# Reading a nanobody's grip on an acyl carrier protein

Q: What surface does the binder cover?

A: It covers a mostly helical face of the target, an acyl carrier protein from Actinomycetes. Greasy leucines and valines form its middle, with acidic side chains and a few arginines around them. Proteins of this family carry growing acyl chains between enzymes. The binder is a nanobody, a single antibody domain that reaches its target mainly through three loops, CDR1, CDR2 and CDR3. Structures and binding effects alike are computed, the effects by scoring modelled interfaces, and nothing here is measured.

Target sequence: MTASPVSRTELRELIADVLDIETASLTDEVRFVEDLHVDSLIALELAVTLERRYQIKVEEAEVVGLHKLPDVYHLLDTKLASA

Starting nanobody: QVQLQESGGGLVQAGGSLRLSCAASGNIDYIVLMGWYRQAPGKERELVASITYRGRTEYADSVKGRFTISRDNAKNTVYLQMNSLKPEDTAVYYCAAEAYTRDSSGNFVRLDYGYWGQGTQVTVSS

Predicted complex (target, then binder):
Amino acid sequence: MTASPVSRTELRELIADVLDIETASLTDEVRFVEDLHVDSLIALELAVTLERRYQIKVEEAEVVGLHKLPDVYHLLDTKLASA
Amino acid sequence: QVQLQESGGGLVQAGGSLRLSCAASGNIDYIVLMGWYRQAPGKERELVASITYRGRTEYADSVKGRFTISRDNAKNTVYLQMNSLKPEDTAVYYCAAEAYTRDSSGNFVRLDYGYWGQGTQVTVSS
Repeated sequence: MTASPVSRTELRELIADVLDIETASLTDEVRFVEDLHVDSLIALELAVTLERRYQIKVEEAEVVGLHKLPDVYHLLDTKLASA
Repeated sequence: QVQLQESGGGLVQAGGSLRLSCAASGNIDYIVLMGWYRQAPGKERELVASITYRGRTEYADSVKGRFTISRDNAKNTVYLQMNSLKPEDTAVYYCAAEAYTRDSSGNFVRLDYGYWGQGTQVTVSS
């Protein structure tokens, strides 16, 4: 297994900051839409923030698949592995 | 397409202040992020500050506590208040925006930016 360039702790803090929630509230089981009421505009803000922080490109179709924190981590692992 | 118009640069003594403005225009439905970049001679363009539609900000470490970014969403305009300026802040400052429109199906489509524009020169004398 290659060492991941993405800290789970830092990612959790970043996402909680973008969503304007307490970091402790953002567990692996919490759902962005159903539990946190993230709408499509907030989801785009998250995507743009991730693009800038991790120097990746996130397609709008990929944003639809981001339901929980682990989904974001997986996307980043995939994007950075193919860089 | 999106047009970006920077203004507010100039010559100032170290310790002084300047306020930059940048207005975005075009067929825009939503601007997720607006920001300022700068490029000094012989250096790469670097992020100075950014602000999201909802007001979340980021700053380069070198400007934290001295620069303040803000935006007026109704005017699609971003501002950079630069205080306690130093000679190393000398650069051309460029505005950037991540703008979207909706297609006929209601999906967000990222707009091509125009060019970075001419930028606005900030020169800080010692």

Q: How does the starting design sit there?

A: Residues are numbered sequentially along each chain. In the model, the binder's Tyr30, Val32, Tyr100 and Phe108 cover the target's Leu41, Leu44 and Val48. Around them, binder Arg54 pairs with target Glu45, Arg56 with Asp17, Arg110 with Glu51, and Glu58 with Arg52. This design is the first reference; each round changes the current reference.

## 1. Positions 32, 33 and 107

Q: What happens with three substitutions together: valine 32 to isoleucine and leucine 33 to isoleucine in CDR1, and asparagine 107 to serine in CDR3?

A: Predicted binding is reduced, and the reference stays. Val32 lies against the target's Leu44, Glu45 and Val48, and Leu33 against Val48 and Arg52, while Asn107 has no steady contact. The new side chains are not placed reliably, so the contacts cannot show which substitution is responsible.

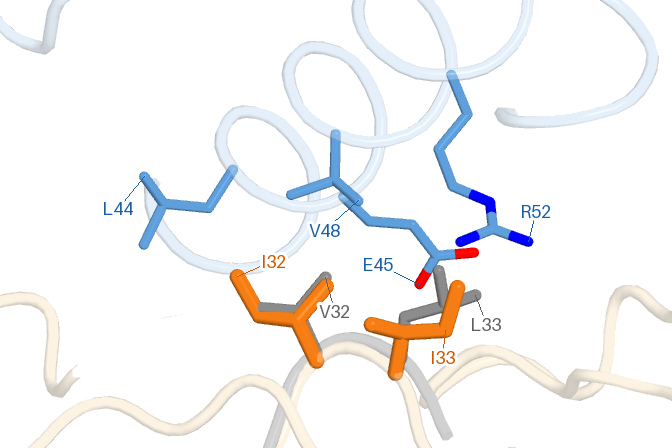
Valine 32 to isoleucine and leucine 33 to isoleucine, with the old side chains gray, the new ones orange, and target Leu44, Glu45, Val48 and Arg52 blue. Only one of the repeated predictions is pictured each time, with dashes for its possible hydrogen bonds; the text follows the consensus of the predictions, so the two can differ.

## 2. Position 98

Q: What does glutamate 98 to glutamine, in CDR3, do?

A: The variant is predicted to bind more weakly, so the reference stays. Glu98 makes only a slight contact with the target's Val48, which does not explain the result. Glutamine is similar in size but uncharged, so the lost negative charge may matter.

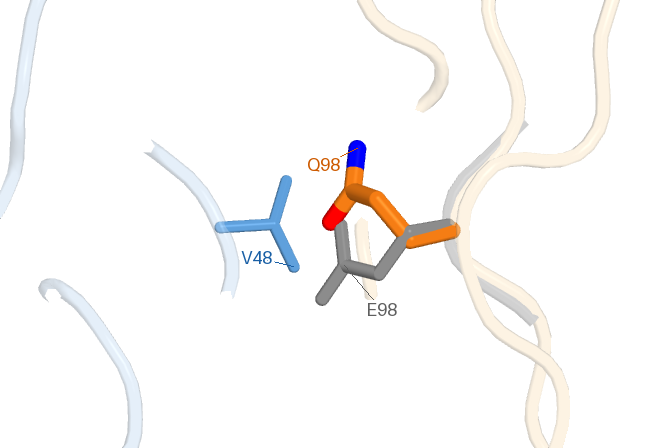
Glutamate 98 to glutamine, laid onto the earlier design's pose, with target Val48.

## 3. Position 58

Q: And glutamate 58 to glutamine, in CDR2?

A: The predicted effect is negative, and the reference is kept. Glu58 forms a salt bridge with the target's Arg52. Neutral glutamine cannot form one, a likely reason for the loss, although its own position is uncertain in the model.

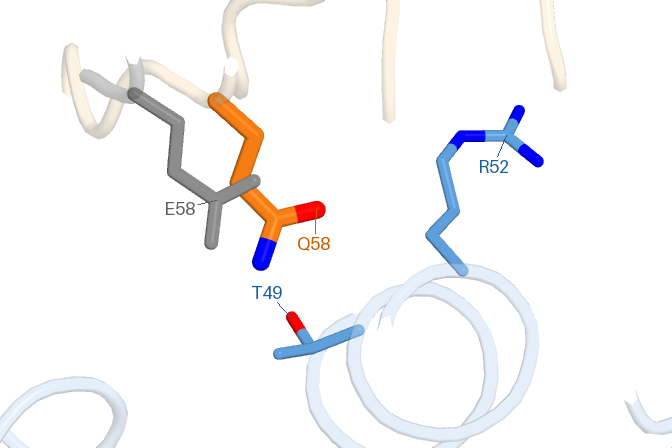
Glutamate 58 to glutamine, with target Thr49 and Arg52.

## 4. Positions 30, 107 and 108

Q: What if tyrosine 30 becomes phenylalanine in CDR1, while asparagine 107 becomes serine and phenylalanine 108 becomes tyrosine in CDR3?

A: Predicted binding is essentially unchanged, and the reference stays. Phe30 still rests on the target's Leu41. Tyr108 keeps Leu41 and Leu44 but leaves Ser40, and residue 107 remains without a steady contact. Elsewhere, binder Arg110 gains a salt bridge with target Glu60. Both exchanged rings stay aromatic, which probably explains why the trio is tolerated.

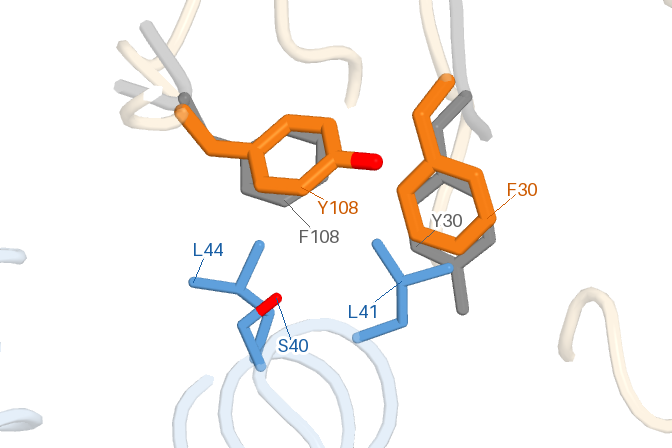
Tyrosine 30 to phenylalanine and phenylalanine 108 to tyrosine, with target Ser40, Leu41 and Leu44.

## 5. Position 110

Q: What follows from arginine 110 to tyrosine, in CDR3?

A: This is predicted to be severely damaging, so the reference stays. Arg110 forms a salt bridge with the target's Glu51. Tyrosine has no positive charge to offer that acidic residue, which probably accounts for much of the drop; where the new ring settles is unclear.

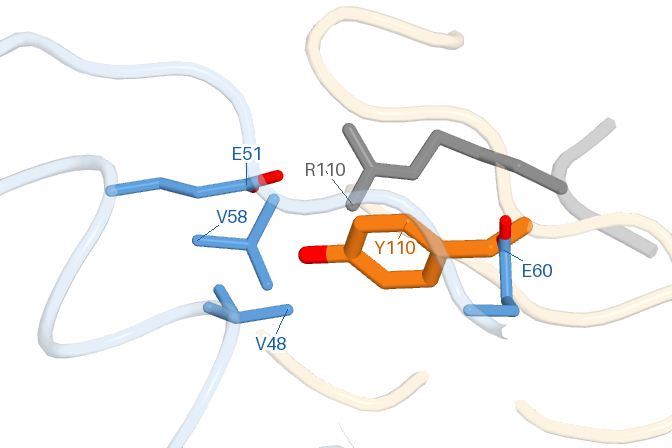
Arginine 110 to tyrosine, laid onto the earlier design's pose, with target Val48, Glu51, Val58 and Glu60.

## 6. Position 33

Q: What does leucine 33 to tryptophan, in CDR1, do?

A: Predicted affinity increases, and this variant becomes the reference. Trp33 covers the same target residues as leucine did, Val48 and Arg52. Around it, binder Tyr37 gains a hydrogen bond to Arg52, while Ser50 loses its hydrogen bond and Glu58 its salt bridge to that arginine. The larger aromatic surface may outweigh those losses.

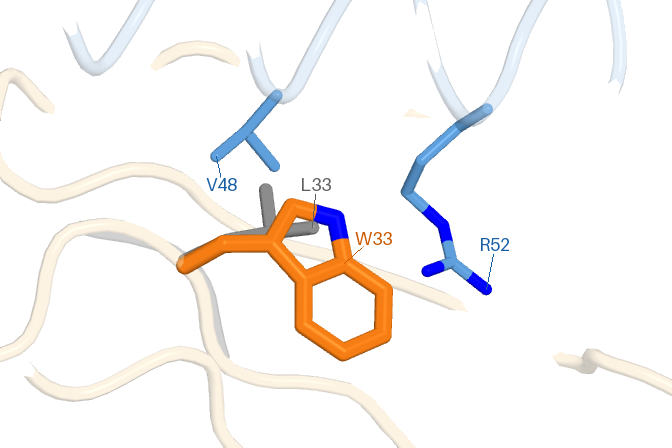
Leucine 33 to tryptophan, with target Val48 and Arg52.

## 7. Positions 32, 56 and 110

Q: What if valine 32 becomes leucine in CDR1, arginine 56 becomes lysine in CDR2 and arginine 110 becomes glutamine in CDR3?

A: Predicted binding falls sharply, and the reference stays. In the reference, Val32 touches the target's Leu44, Glu45 and Val48; Arg56 pairs with Asp17 and covers Val18; Arg110 pairs with Glu51 and Glu60 and hydrogen-bonds to the backbone of Val58, despite target Lys57 nearby. None of the replacements is placed reliably. Losing the charge at 110 is a plausible contributor, but the three effects cannot be separated.

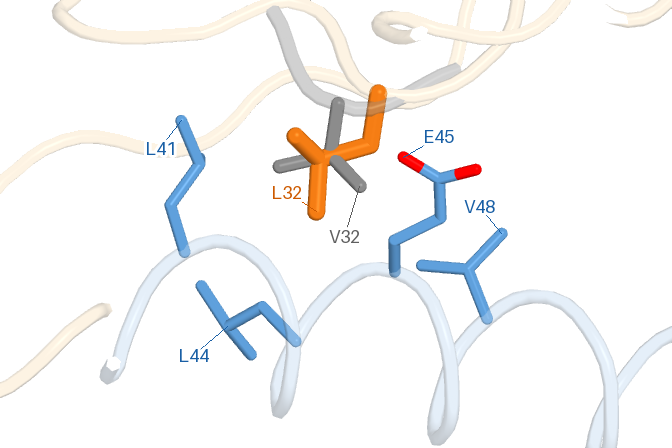
Valine 32 to leucine, with target Leu41, Leu44, Glu45 and Val48.

## 8. Position 100

Q: What does tyrosine 100 to leucine, in CDR3, do?

A: It is predicted to bind more weakly, leaving the reference in place. Tyr100 lies against the target's Leu44 and Glu60; leucine keeps only Leu44. Nearby, binder Val32 also loses Leu44, and Phe108 loses Ser40 and Leu44. The smaller side chain probably covers less of this surface.

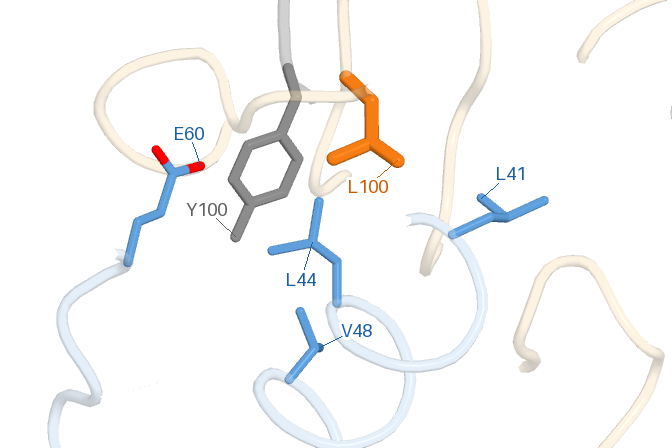
Tyrosine 100 to leucine, with target Leu41, Leu44, Val48 and Glu60.

## 9. Positions 33, 56 and 100

Q: What if tryptophan 33 becomes lysine, arginine 56 becomes asparagine and tyrosine 100 becomes lysine?

A: The predicted effect is strongly negative, and the reference stays. Trp33 covers the target's Val48 and Arg52, Arg56 pairs with Asp17, and Tyr100 meets Leu44 and Glu60. The model gives no dependable position for any replacement. Lysine 33 would bring a positive charge near Arg52, a possible source of trouble, but the shares remain unknown.

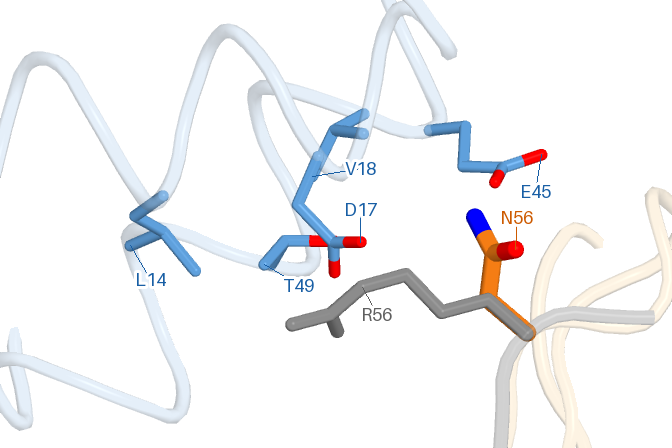
Arginine 56 to asparagine, laid onto the earlier design's pose, with target Leu14, Asp17, Val18, Glu45 and Thr49.

## 10. Position 100 again

Q: Does tyrosine 100 to arginine fit?

A: Predicted affinity decreases, so the reference is kept. Tyr100 sits on the target's Leu44 and beside Glu60. Arginine could in principle attract the glutamate, yet no reliable contact emerges. A charged chain is probably a poorer partner for the greasy leucine.

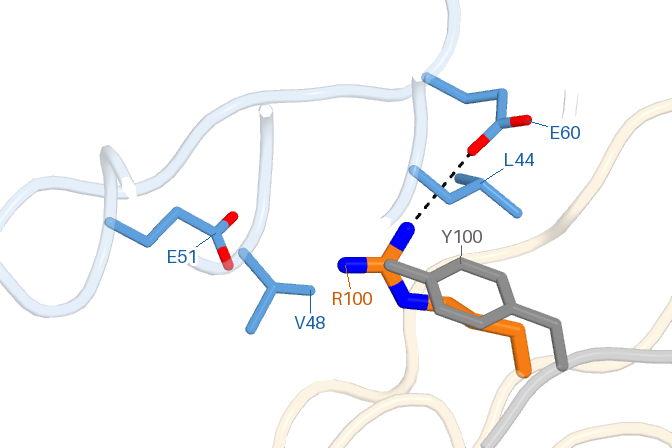
Tyrosine 100 to arginine, with target Leu44, Val48, Glu51 and Glu60.

## 11. Positions 54, 56 and 100

Q: What if arginine 54 becomes aspartate, arginine 56 becomes histidine and tyrosine 100 becomes lysine?

A: The combination is predicted to be highly damaging, and the reference stays. Arg54 hydrogen-bonds to the backbone of the target's Val18 and touches Ile42 and Glu45; Arg56 pairs with Asp17; Tyr100 covers Leu44 and Glu60. The new contacts are unresolved. Aspartate 54 would put a negative charge near Glu45, a likely handicap, but no single substitution can be blamed.

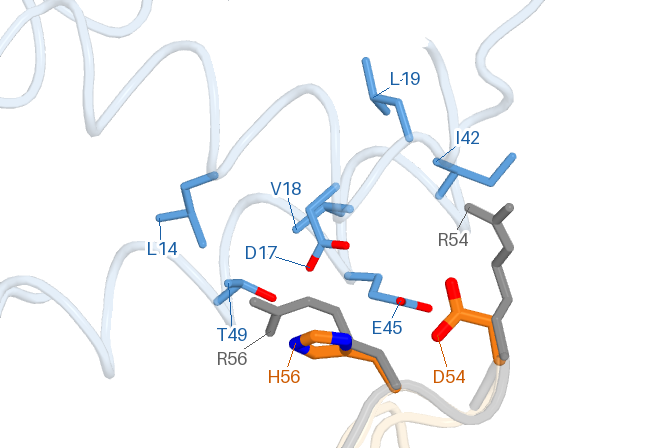
Arginine 54 to aspartate and arginine 56 to histidine, laid onto the earlier design's pose, with target Leu14, Asp17, Val18, Leu19, Ile42, Glu45 and Thr49.

## 12. Position 52

Q: What does threonine 52 to serine, in CDR2, do?

A: Predicted binding is reduced; the reference stays. Serine keeps both the hydrogen bond and the close contact with the target's Glu45. Binder Ser50 and Glu58 regain their links to Arg52, Arg102 gains a hydrogen bond to Ser40, and Tyr37 lets go of Arg52. These contacts do not explain the loss, though serine's missing methyl group may contribute.

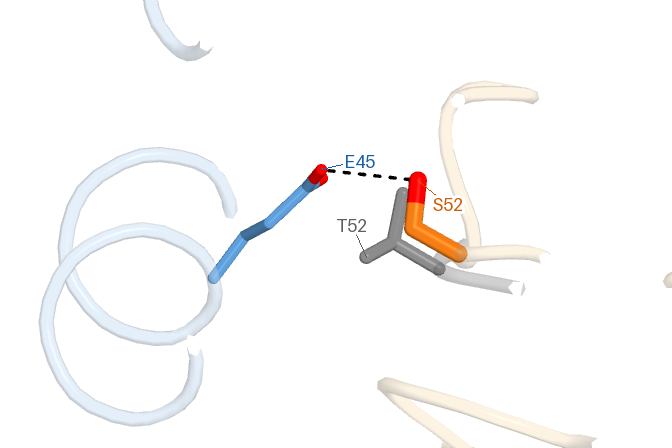
Threonine 52 to serine, with target Glu45.

## 13. Positions 32, 100 and 114

Q: What if valine 32 becomes isoleucine, tyrosine 100 becomes leucine and glycine 114, in CDR3, becomes aspartate?

A: The trio is predicted to be advantageous and becomes the reference. Ile32 keeps the target's Leu44, Glu45 and Val48, while Leu100 keeps Leu44 but not Glu60. Asp114 forms a salt bridge with Arg52 where glycine had no steady contact, and binder Arg110 now also touches Leu44. There are costs: Tyr37, Tyr53 and Phe108 each lose a contact, and Glu98 comes near like-charged Glu51. The new charge pair may help, but the gain belongs to the combination.

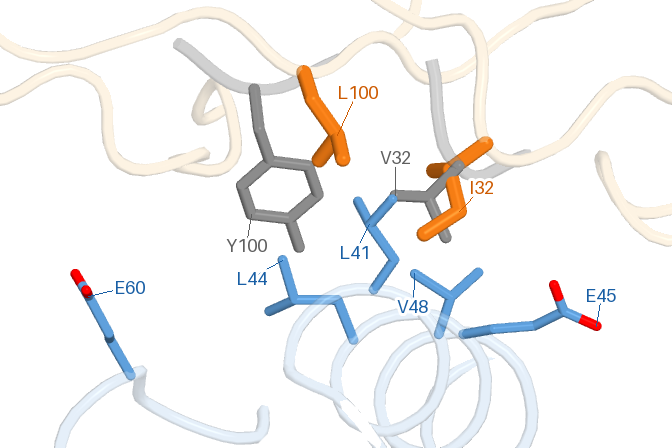
Valine 32 to isoleucine and tyrosine 100 to leucine, with target Leu41, Leu44, Glu45, Val48 and Glu60.

## 14. Position 56

Q: What does arginine 56 to histidine do on its own?

A: Predicted binding is greatly improved, and this variant becomes the reference. Histidine gives up arginine's salt bridge with the target's Asp17 but hydrogen-bonds to that residue and still covers Asp17 and Val18. The backbone of binder Tyr53 also gains a hydrogen bond to Glu45. Histidine's compact ring may suit this spot, but the contacts do not fully explain so large a gain.

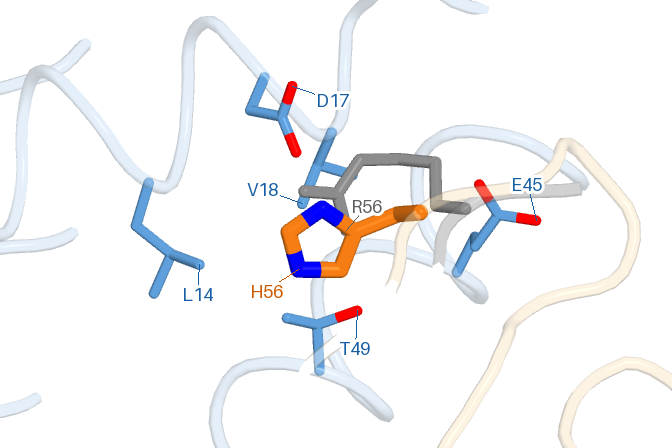
Arginine 56 to histidine, with target Leu14, Asp17, Val18, Glu45 and Thr49.

## 15. Position 30

Q: And tyrosine 30 to tryptophan?

A: It is predicted to bind more weakly, so the reference stays. Trp30 still lies on the target's Leu41, but binder Ile32 loses its contact with Val48. The bulkier ring system may disturb its neighbor.

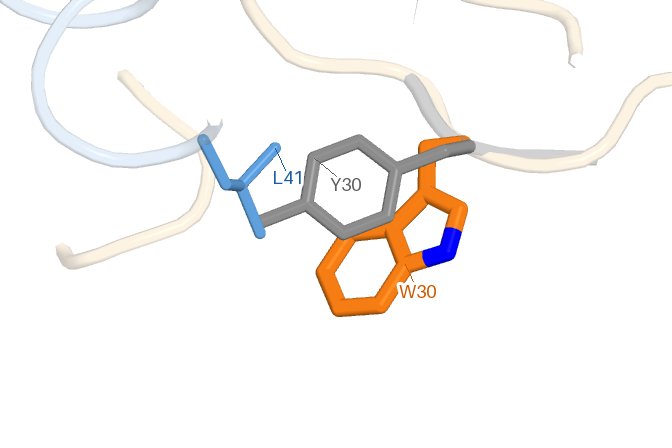
Tyrosine 30 to tryptophan, with target Leu41.

## 16. Positions 53, 56 and 98

Q: What if tyrosine 53 becomes histidine, histidine 56 becomes arginine and glutamate 98 becomes aspartate?

A: Predicted affinity drops sharply, and the reference stays. Arg56 recovers the salt bridge with the target's Asp17 but lies near like-charged Arg53. Asp98 keeps the salt bridge to Arg52 and adds Val48, and Tyr37 gains a hydrogen bond to Arg52. However, the backbones of binder residues 53 and 54 both lose hydrogen bonds to Glu45. Undoing histidine 56 probably contributes, since the reverse change is favorable alone; the other two shares are unknown.

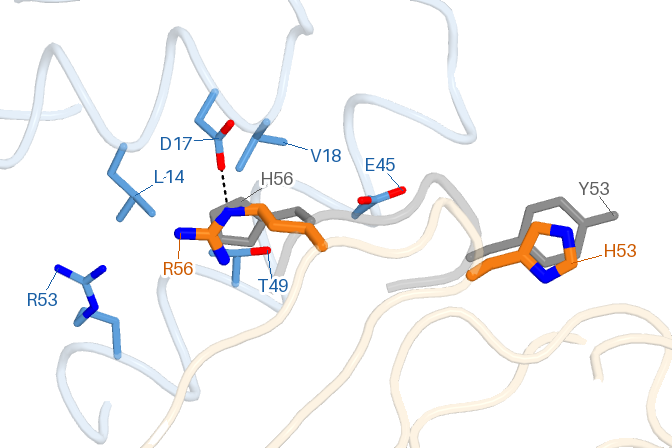
Tyrosine 53 to histidine and histidine 56 to arginine, with target Leu14, Asp17, Val18, Glu45, Thr49 and Arg53.

## 17. Position 98 again

Q: What does glutamate 98 to serine do?

A: The predicted effect is strongly negative, and the reference is retained. Glu98 now forms a salt bridge with the target's Arg52; serine offers only a hydrogen bond. Tyr37 gains a hydrogen bond to Arg52, while Ile32 loses Val48. The missing negative charge is the likeliest reason.

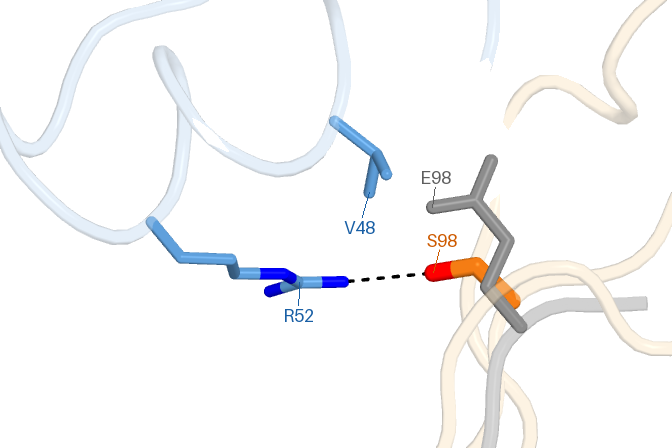
Glutamate 98 to serine, with target Val48 and Arg52.

## 18. Position 109

Q: Does valine 109 to isoleucine, in CDR3, matter?

A: It is predicted to be tolerated, with no real change, and the reference stays. Val109 only grazes the target's Glu60, and isoleucine loses even that. So small a change at the margin probably has little to act on.

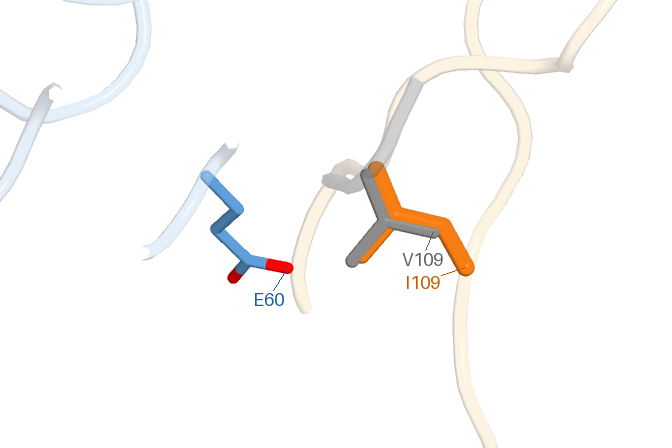
Valine 109 to isoleucine, with target Glu60.

## 19. Position 32

Q: What does isoleucine 32 to phenylalanine do?

A: Predicted binding is greatly reduced, and the reference stays. Phenylalanine touches the same target residues as isoleucine: Leu44, Glu45 and Val48. The contacts therefore do not explain the loss; the bulkier ring may simply fit less well.

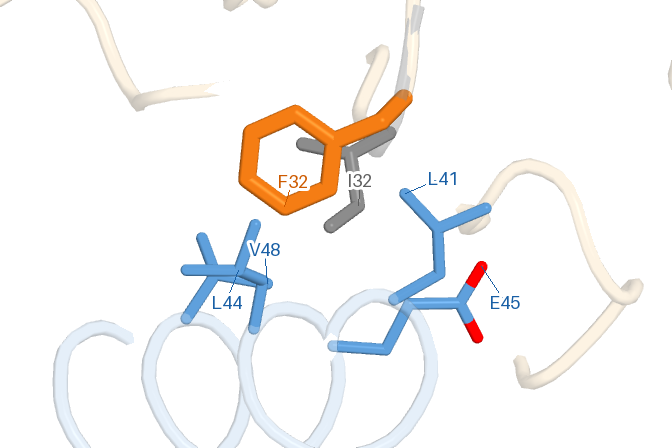
Isoleucine 32 to phenylalanine, with target Leu41, Leu44, Glu45 and Val48.

## The design that emerges

Q: Which design is best overall?

A: It is the reference set in round 14, predicted to bind far more tightly than the start. It carries isoleucine 32, tryptophan 33, histidine 56, leucine 100 and aspartate 114.

Final nanobody: QVQLQESGGGLVQAGGSLRLSCAASGNIDYIIWMGWYRQAPGKERELVASITYRGHTEYADSVKGRFTISRDNAKNTVYLQMNSLKPEDTAVYYCAAEALTRDSSGNFVRLDYDYWGQGTQVTVSS

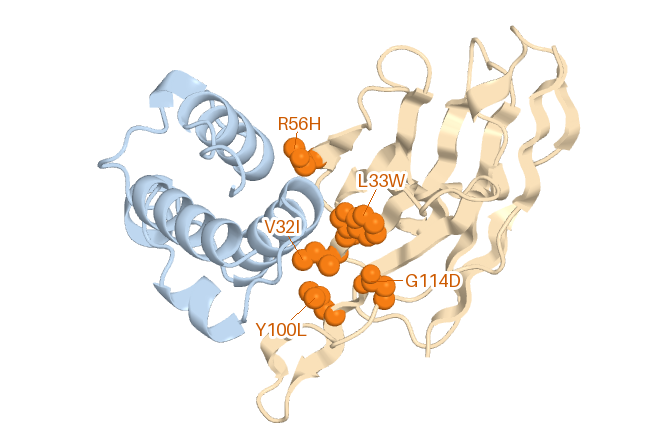
The whole final complex, with the target pale blue, the binder pale orange and the side chains that differ from the start shown as orange spheres.

## What this target wants

Q: Which binder positions carry the interface, and what does each need?

A: Over the target's Leu41, Leu44 and Val48, the predictions favor greasy or aromatic side chains of the right size. Position 33 favors tryptophan. Position 30 accepts tyrosine, and probably phenylalanine, but not tryptophan. Position 32 suits valine or isoleucine, not phenylalanine. At position 100, leucine is unfavorable alone yet part of a favorable trio, so its value seems to depend on context; arginine is unfavorable there.

Charge matters around that center. The predictions favor arginine at 110, facing Glu51, and glutamate at 98 and 58, near the target's arginines. Aspartate 114 probably helps by pairing with Arg52, though it is never tested alone. At position 56, histidine beside Asp17 is preferred to arginine, and threonine at 52 is preferred to serine.

Q: What is best avoided?

A: The predictions disfavor neutral replacements at 58, 98 and 110, and oversized rings at 30 and 32. Aspartate at 54 and lysine at 33 or 100 appear only in failing combinations, so caution about them is reasonable but unproven. Keeping a contact is also no guarantee: serine 52 and phenylalanine 32 keep theirs and still lose predicted affinity.